# Designing a minibinder for fission yeast Tum1

A phenylalanine on one helix of the target offers a broad aromatic ring amid polar side chains and surface loops. The target is Tum1, the probable 3-mercaptopyruvate sulfurtransferase of Schizosaccharomyces pombe, and the binder is an 80-residue miniprotein.

Target sequence: MFSVGKKISFILPIKGVLQKLKDNAQKTVLLDATWYLPTDTKNGKKEYLESRLPGAQYFDIDEAKDHKNPLPHMLPPADEFASYVGKLGIDRNTNVIIYDRKGFFSSPRVFWTFKVFGHEHVFLFPNAFNAWKTEGLELETGEPRTPKPVVYEGAKLNKDLVASFDDIVKVIESPDAAGVHIVDARAHERFLGNVPESRPGLASGHIPTSINIPFTETTAAGITAPKPEEDLEKVFSSHGLTDKSVPIITSCGSGVTASVLFAALKECGFKDVRVYDESWSGYGKRANEDSSLLATGP

Starting binder: DKYVRIRISGVDPEILRMFAEEVQRIAEKYGVKVEIYVDGDTIEITLRGLSEDTAEWLILELRFLAYELGIKVEVEFRKE

Predicted complex (target, then binder):
């Protein structure tokens, strides 16, 4: 009797992280992807400069973006992504292990960004600082290590992981024929349209046909880690997401928390998951000008 | 005794009601007690019966909720 193949997780426990760091055959880079909400007094880059996991480099999601696009956090052009990560000492064969100080909040956005540009050796390390301390390992302080820049070749946008506004329109114009679930990671009251959006010019509501799974339903201990896989499957099935072959597009306010859902869905074996990078920041402007794009309520 | 206190002022009463309702749902998730005090256009929410670790995660969820609802909050954690 052959054994059922086990899924290889991109979410690494501390032992998996340490094993990759010890491996001499393939370079491993730790990325600190800590990002805080604009209303937070903390600053991720400042914290990184004070202390970090040994040898970690900082990935700034507000710097590694499309600077020509007024929308927040939009994916950079492929050549600018390549230049950015190459300056961090990352080439196409580098193992990239991504953490954030909140645990499982901004690191999935960076994970998704690497996957989008075809980087397959990318992993998430939730609850990293707590796990590091529990193993009795010390943090690095003082001046961060300066990486030796490398050339990153072959960055190319994978359209199978990114949804466009046109993709959304196709779904809402023919929802039964499209067979796609649009999943909104925002707070329930924003989804319902019961509160005004904080940014001007955005409609209040959601994409027609979409379902609401606030991203915190998929996390444990606040936002420190994803829930265990069996609990994630219960969350998704309670919202009607049981067929792992059905395409899913995740959305949120600006693409950060939609990436938390992306990672959680992929961990559960959903095969076709895309992130709508514009999310409500772009869609909500269009929906304000065209009511056929807007739904409110449950 | 440990508590998390949230203070909000100058916000539409309907938004404050929705925020308070979501705070109650989050507090239930963490098994903490919630007390609400209203004085004019100011609401003060106090969450009690929590560890320091629970308070840190609770504060993160509350700040994220406030951000999503477009409200500014003062959040305080105290040990007494």
């Amino acid at each position: 009797m052959f054994s059922v193949g086990k899924k290889i997780s991109f979410i690494l426990p501390i032992k998996g992280v340490l094993q990759k760091l010890k491996d001499n055959a393939q370079k491993t880079v730790l990325l600190d992807a800590t990002w805080y909400l604009p209303t937070d007094t903390k600053n991720g880059k400042k914290e990184y400069l004070e202390s970090r996991l040994p040898g970690a480099q900082y990935f700034d999601i507000d710097e590694a973006k499309d600077h020509k696009n007024p929308l927040p956090h939009m994916l950079p052009p492929a050549d600018e992504f390549a230049s950015y990560v190459g300056k961090l000492g990352i080439d196409r064969n580098t193992n990239v292990i991504i953490y954030d100080r909140k645990g499982f909040f901004s690191s999935p956005r960076v994970f998704w960004t690497f996957k989008v540009f075809g980087h397959e050796h990318v992993f998430l390390f939730p609850n990293a600082f707590n796990a590091w301390k529990t193993e009795g390992l010390e943090l690095e302080t003082g001046e961060p290590r300066t990486p030796k820049p490398v050339v990153y070749e072959g960055a190319k946008l994978n359209k199978d992981l990114v949804a466009s506004f046109d993709d959304i329109v196709k779904v809402i114009e023919s929802p039964d024929a499209a067979g796609v679930h649009i999943v909104d990671a925002r707070a329930h009251e924003r989804f319902l349209g019961n509160v005004p959006e904080s940014r001007p010019g955005l409609a209040s509501g959601h994409i027609p046909t979409s379902i609401n799974i606030p991203f915190t339903e998929t996390t444990a201990a606040g936002i420190t880690a994803p829930k265990p896989e069996e609990d994630l499957e219960k969350v998704f099935s309670s919202h009607g997401l049981t067929d792992k072959s059905v395409p899913i597009i995740t959305s949120c306010g600006s693409g950060v928390t939609a990436s938390v859902l992306f990672a959680a869905l992929k961990e559960c074996g959903f095969k076709d998951v895309r992130v709508y990078d514009e999310s409500w920041s772009g869609y909500g402007k269009r929906a304000n000008e065209d009511s056929s794009l807007l739904a409110t309520g449950p | 005794d440990k508590y998390v206190r949230i203070r909000i002022s100058g916000v539409d009463p309907e938004i404050l009601r929705m925020f308070a309702e979501e705070v109650q749902r989050i507090a239930e998730k963490y098994g903490v007690k919630v007390e609400i005090y209203v004085d004019g256009d100011t609401i003060e929410i106090t969450l009690r019966g929590l560890s320091e670790d629970t308070a840190e995660w609770l504060i993160l969820e509350l700040r994220f909720l406030a951000y999503e609802l477009g409200i500014k909050v003062e959040v305080e954690f105290r040990k007494e």

That phenylalanine is the target's F215. Nothing here is measured in a lab: every structure is computed, and every effect is judged from the predicted interface.

Mutations are always in the binder. Each mutant is made from, and compared with, the reference, meaning the best design so far. The first reference is the starting binder, which has no reliable predicted placement on the target.

## Helix 1 and the aromatic residues of helix 2

What happens to binding with I to L at position 15 and M to K at position 18, both in helix 1, plus Y to F at position 67 in helix 2? With the reference unplaced, the old residues have no contacts to assign.

Nothing really; predicted binding is just as poor. The mutant also lacks a dependable placement, so the reference stays.

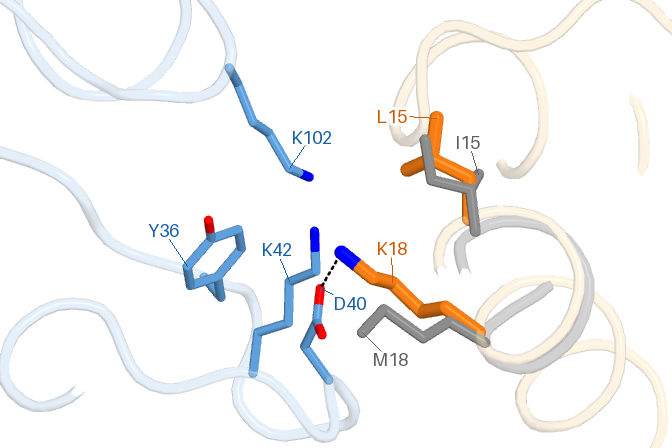
I to L at position 15 and M to K at position 18, with the old binder laid onto the new pose, old side chains in gray, new ones in orange and the target's Y36, D40, K42 and K102 in blue. Here and below, any dashes link polar atoms that lie close in one sampled model; the text goes by what most predictions agree on, which may be fewer bonds.

Does predicted binding change with I to L at position 15, M to K at position 18 and F to W at position 64? The binder's F64 lies in helix 2 and, like the other two, has no established partner.

No, it stays equally poor. The larger ring does not settle the binder in this background, and nothing is kept.

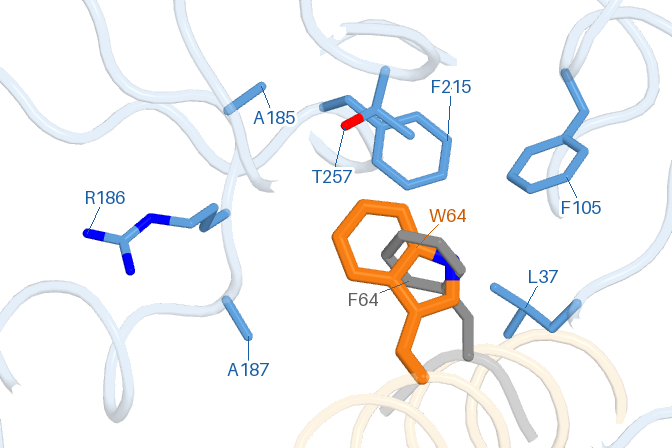
F to W at position 64, shown with the target's L37, F105, R186, A187 and F215.

With I to L at position 15, M to K at position 18 and E to W at position 22, would the binder hold the target more firmly? All three sit in helix 1, with no assignable contacts.

No, the modelled hold is as poor as before. Trading an acid for a large aromatic yields no trustworthy interface, and the mutant is dropped.

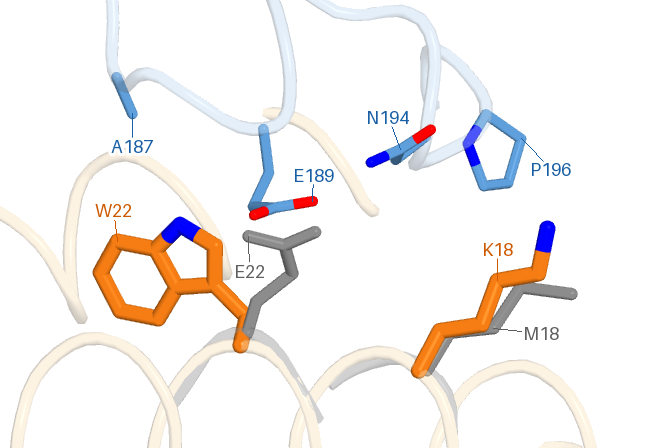
M to K at position 18 and E to W at position 22 near the target's A187, E189, N194 and P196, with the old binder overlaid on the new pose.

What happens if I to L at position 15 and M to K at position 18 come with W to F at position 57? The binder's W57, in helix 2, likewise has no defined partner.

Predicted binding remains just as poor. The placement is still too uncertain to interpret, and the starting binder remains the reference.

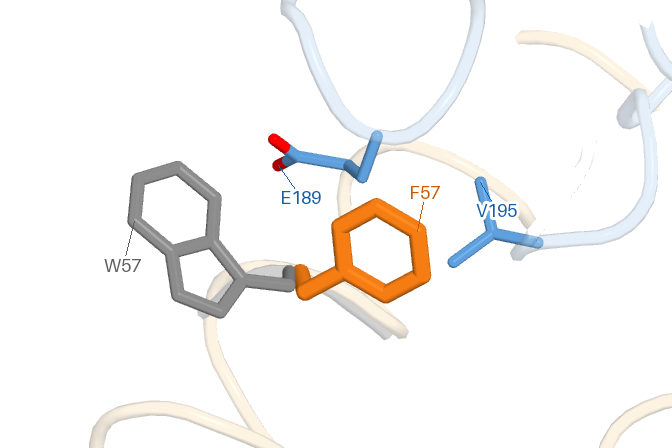
W to F at position 57 near the target's E189 and V195, with the old binder overlaid on the new pose.

## Position 64 and the surrounding helices

Does binding change with I to L at position 15, M to K at position 18 and F to Y at position 64? Again, no contacts can be assigned to the old residues.

Yes, it is predicted to improve greatly, and all three mutations enter the reference. The binder's Y64 rests against the target's F105, F215 and T216. Its L15 meets the target's V195, and its K18 forms a salt bridge with the target's E189. The helix 1 pair has not sufficed in any earlier mutant, which points to the tyrosine. A ring with a polar tip may suit a patch that mixes aromatic and polar groups.

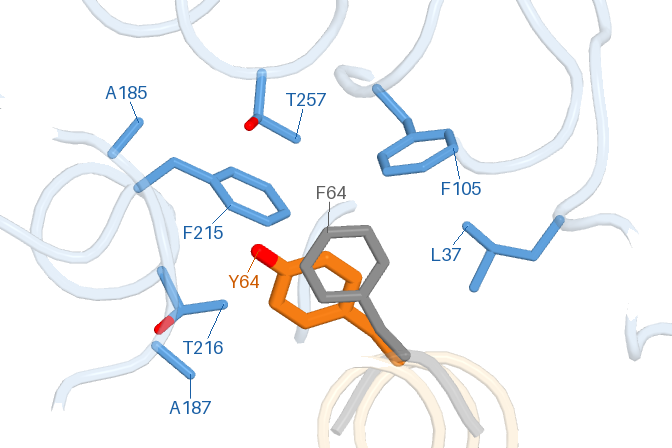
F to Y at position 64, shown with the target's L37, F105, F215 and T216.

Would the binder hold on more firmly with L to F at position 15 and Y to F at position 64? Its L15 touches the target's V195, and its Y64 the target's F105, F215 and T216.

No, it is predicted to hold far less firmly, and the reference stands. The binder loses its defined position. Phenylalanine might be too bulky at position 15, but this mutant cannot separate the two mutations.

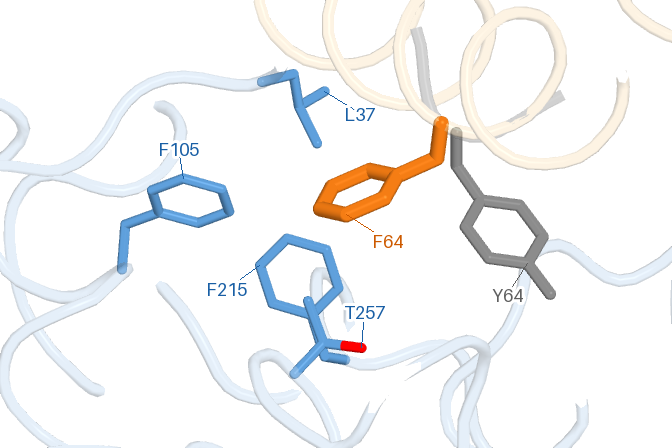
Y to F at position 64 near the target's L37, F105, F215 and T257, with the old binder overlaid on the new pose.

What happens with E to Q at position 61 and Y to F at position 64? The binder's E61, a helical turn from Y64 and its aromatic partners, only grazes the target's T216 and G222.

Predicted binding gets far weaker, so neither is kept. No reliable placement survives, and the cost of removing the charge, if any, cannot be told from that of changing the ring.

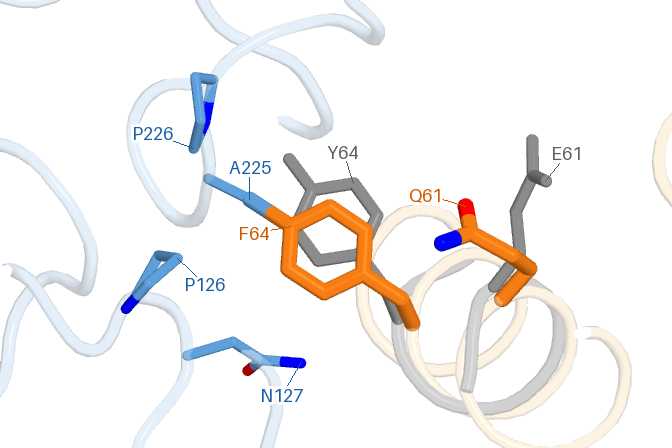
E to Q at position 61 and Y to F at position 64 near the target's P126, N127, A225 and P226, with the old binder overlaid on the new pose.

Do E to Y at position 22, D to L at position 53 and Y to F at position 64 leave binding intact? The binder's E22 and D53, one on each helix, make no lasting contact, whereas Y64 lies against the target's F105, F215 and T216.

No, modelled binding is severely impaired, and the mutant is discarded. Its placement is uncertain. Replacing the two acids evidently does not offset what is probably the loss of the tyrosine at position 64.

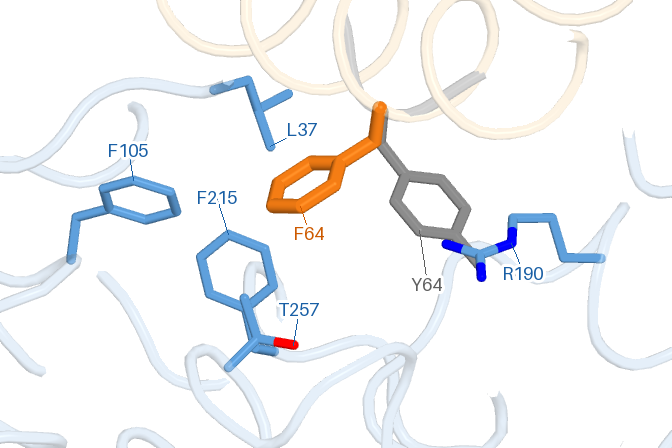
Y to F at position 64 near the target's L37, F105, R190 and F215, with the old binder overlaid on the new pose.

With Y to F at position 64 alone, would the hold be firmer? This removes only the hydroxyl from the ring that meets the target's F105, F215 and T216.

No, the predicted hold is far weaker, and Y64 stays. This mutation is enough to unsettle the binder and could account for the three preceding results. The hydroxyl appears to matter, though the contacts show no hydrogen bond that would explain why.

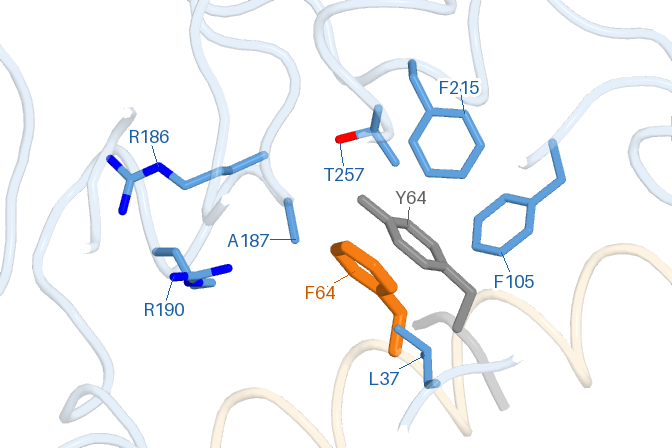
Y to F at position 64, shown with the target's L37, F105, R186, A187, R190 and F215.

## Along the face of helix 2

What happens with T to L at position 54, L to F at position 60 and E to Y at position 61? The binder's T54 has no steady partner, its L60 touches the target's K102 and I223, and its E61 skims the target's T216 and G222.

Predicted binding improves greatly, and this becomes the reference. F60 keeps the leucine's partners and adds the target's Y36 and F105. Y61 sits against the target's T216, while L54 still makes no steady contact. The two rings probably fill the interface more fully, although no single mutation can take the credit.

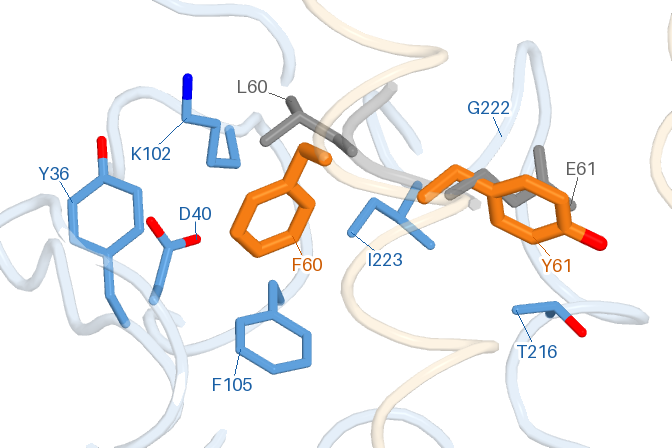
L to F at position 60 and E to Y at position 61, shown with the target's Y36, K102, F105, T216 and I223.

Do T to V at position 46, D to Y at position 53 and Y to W at position 64 leave binding intact? The binder's T46, in strand 3, has no steady contact, and its D53 brushes the target's N130 and K133. In this reference, Y64 touches the target's L37, F105 and F215.

Not quite; predicted binding slips slightly, and the reference is unchanged. W64 keeps the target's L37 and F215 but exchanges F105 for R186, A187 and T216. Y53 meets the target's N130 and G222, and V46 finds no partner. The binder's Y30, L54 and W57 gain contacts along the target's A220 to G222 loop, while its F60 loses the target's Y36 and I223. These offsetting changes do not reveal which mutation is responsible.

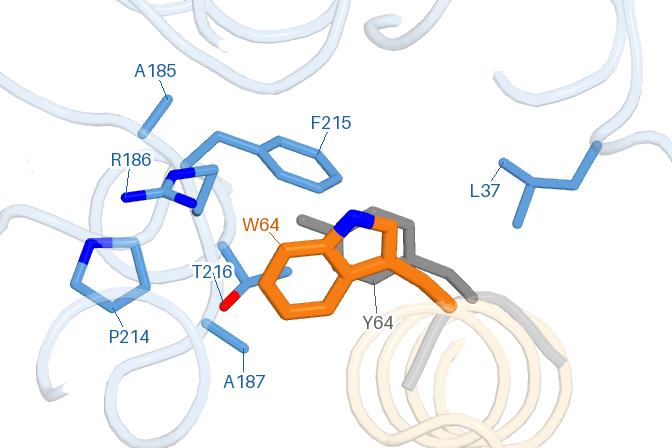
Y to W at position 64, shown with the target's L37, R186, A187, F215 and T216.

## The two helices and their supporting scaffold

Would L to V at position 15 give a firmer hold? This helix 1 leucine leans on the target's V195.

No, the computed hold is less firm, and L15 stays. Valine still reaches the target's V195, but the binder's Y61 moves from the target's T216 to I223. The binder's W57 also picks up I223, and its Y30 hydrogen bonds to the backbone of the target's A221. Valine is shorter and less suited to a helix, so it may alter how the whole binder sits.

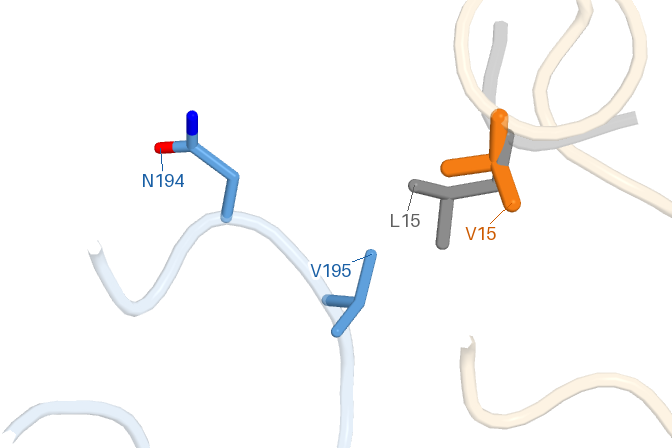
L to V at position 15, shown with the target's N194 and V195.

What happens with T to K at position 42 and Y to W at position 64? The binder's T42, in strand 3, has no lasting contact, while Y64 meets the target's L37, F105 and F215.

Predicted binding improves slightly, and both mutations are carried forward. W64 spans the target's L37, R186, A187, F215 and T216, and K42 has no steady partner. The binder's Y30 gains the target's A221 and its E68 gains the target's R186, while F60 again loses the target's Y36 and I223.

The same tryptophan contacts thus accompany both a slight loss and a slight gain, so W64 cannot be credited alone. Tryptophan also fails to settle the earlier binder with L60 and E61, which suggests that it needs support from the rest of helix 2.

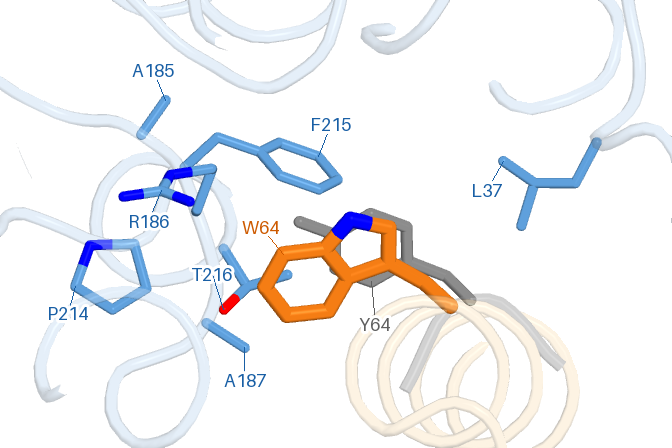
Y to W at position 64 among the target's L37, A185, R186, A187, P214, F215 and T216.

Does F to W at position 60 leave binding intact? The binder's F60 now lies against the target's K102, F105 and F215.

No, predicted binding is greatly impaired, and F60 is retained. W60 keeps those partners and even adds the target's I223. However, the binder's Y30 and W57 lose the target's A221, and its K18 no longer nestles against the target's E189. Helix 1 gains contacts with the target's N194 and P196 instead. The larger ring probably wedges the binder into a less favorable position.

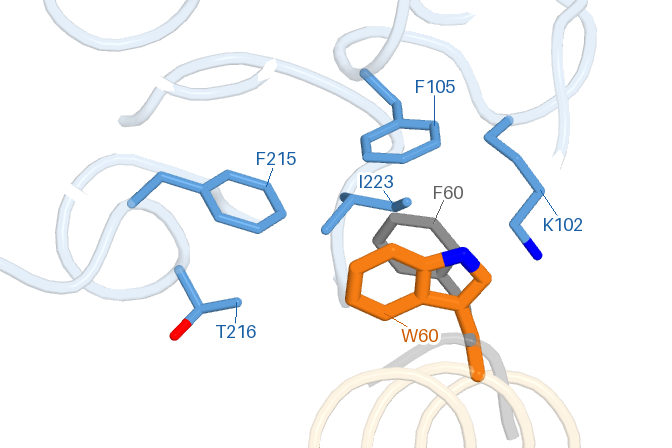
F to W at position 60, shown with the target's K102, F105, F215, T216 and I223.

With D to G at position 41 and V to I at position 75, would the binder hold more firmly? D41 is in a binder loop and V75 in strand 4, and neither touches the target consistently.

No, it is expected to hold about as firmly as before, and neither mutation is kept. The new residues also lack steady contacts, which probably explains the indifference. The binder's W64 loses the target's L37 and its E68 loses close packing with the target's R190, at no evident cost.

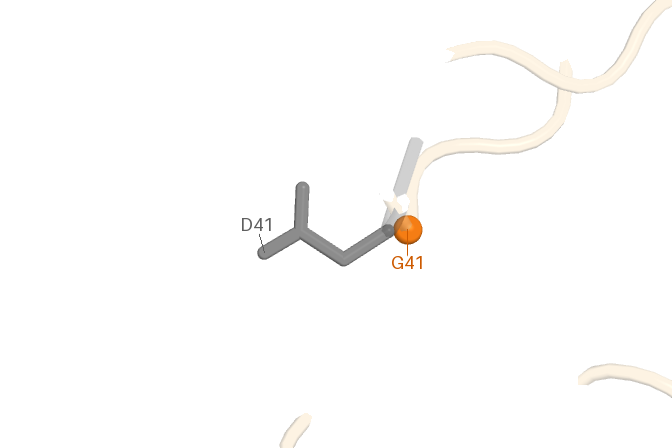
D to G at position 41, with no target residue near enough to be drawn.

## What this target wants from a binder

The best design overall is the mutant that adds K42 and W64, having inherited L15, K18, L54, F60 and Y61. It is predicted to bind far better than the starting binder, although confidence in its interface is only moderate.

Final binder: DKYVRIRISGVDPELLRKFAEEVQRIAEKYGVKVEIYVDGDKIEITLRGLSEDLAEWLIFYLRWLAYELGIKVEVEFRKE

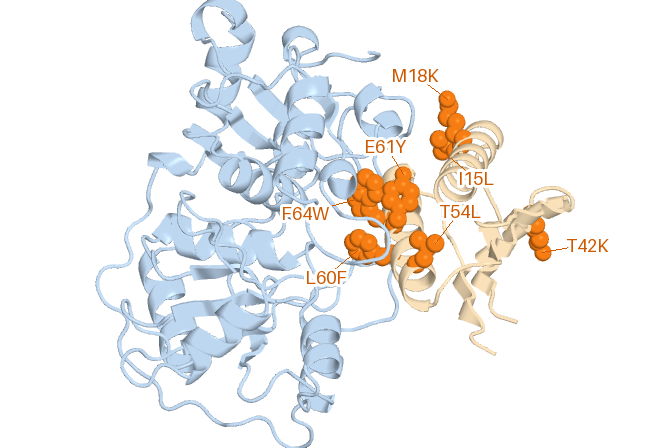
The final complex, with the target in pale blue, the binder in pale orange and side chains that differ from the start as orange spheres.

The predictions favor an aromatic face on helix 2, set against the target's F215 and its neighbors. At position 64 they favor a ring bearing a polar group: tyrosine, or tryptophan once L54, F60 and Y61 are present. Position 60 suits phenylalanine beside the target's K102 and F105, and position 61 suits tyrosine against the target's T216, though these two arrive together. On helix 1, leucine at position 15 covers the target's V195, and lysine at position 18 pairs with the target's E189, a contribution never tested alone.

Residues present from the start complete the modelled interface. The binder's Y30 and W57 meet the target's loop around A221, its Y67 covers the target's L37 to T39, and its L69 touches the target's E189. Its acidic E68 forms a salt bridge with the target's R190 and a hydrogen bond to the backbone of the target's A187.

The predictions disfavor phenylalanine at position 64, tryptophan at position 60 and valine at position 15. They favor side chains sized to keep both helices seated, since an added local contact can come with a poorer fit overall.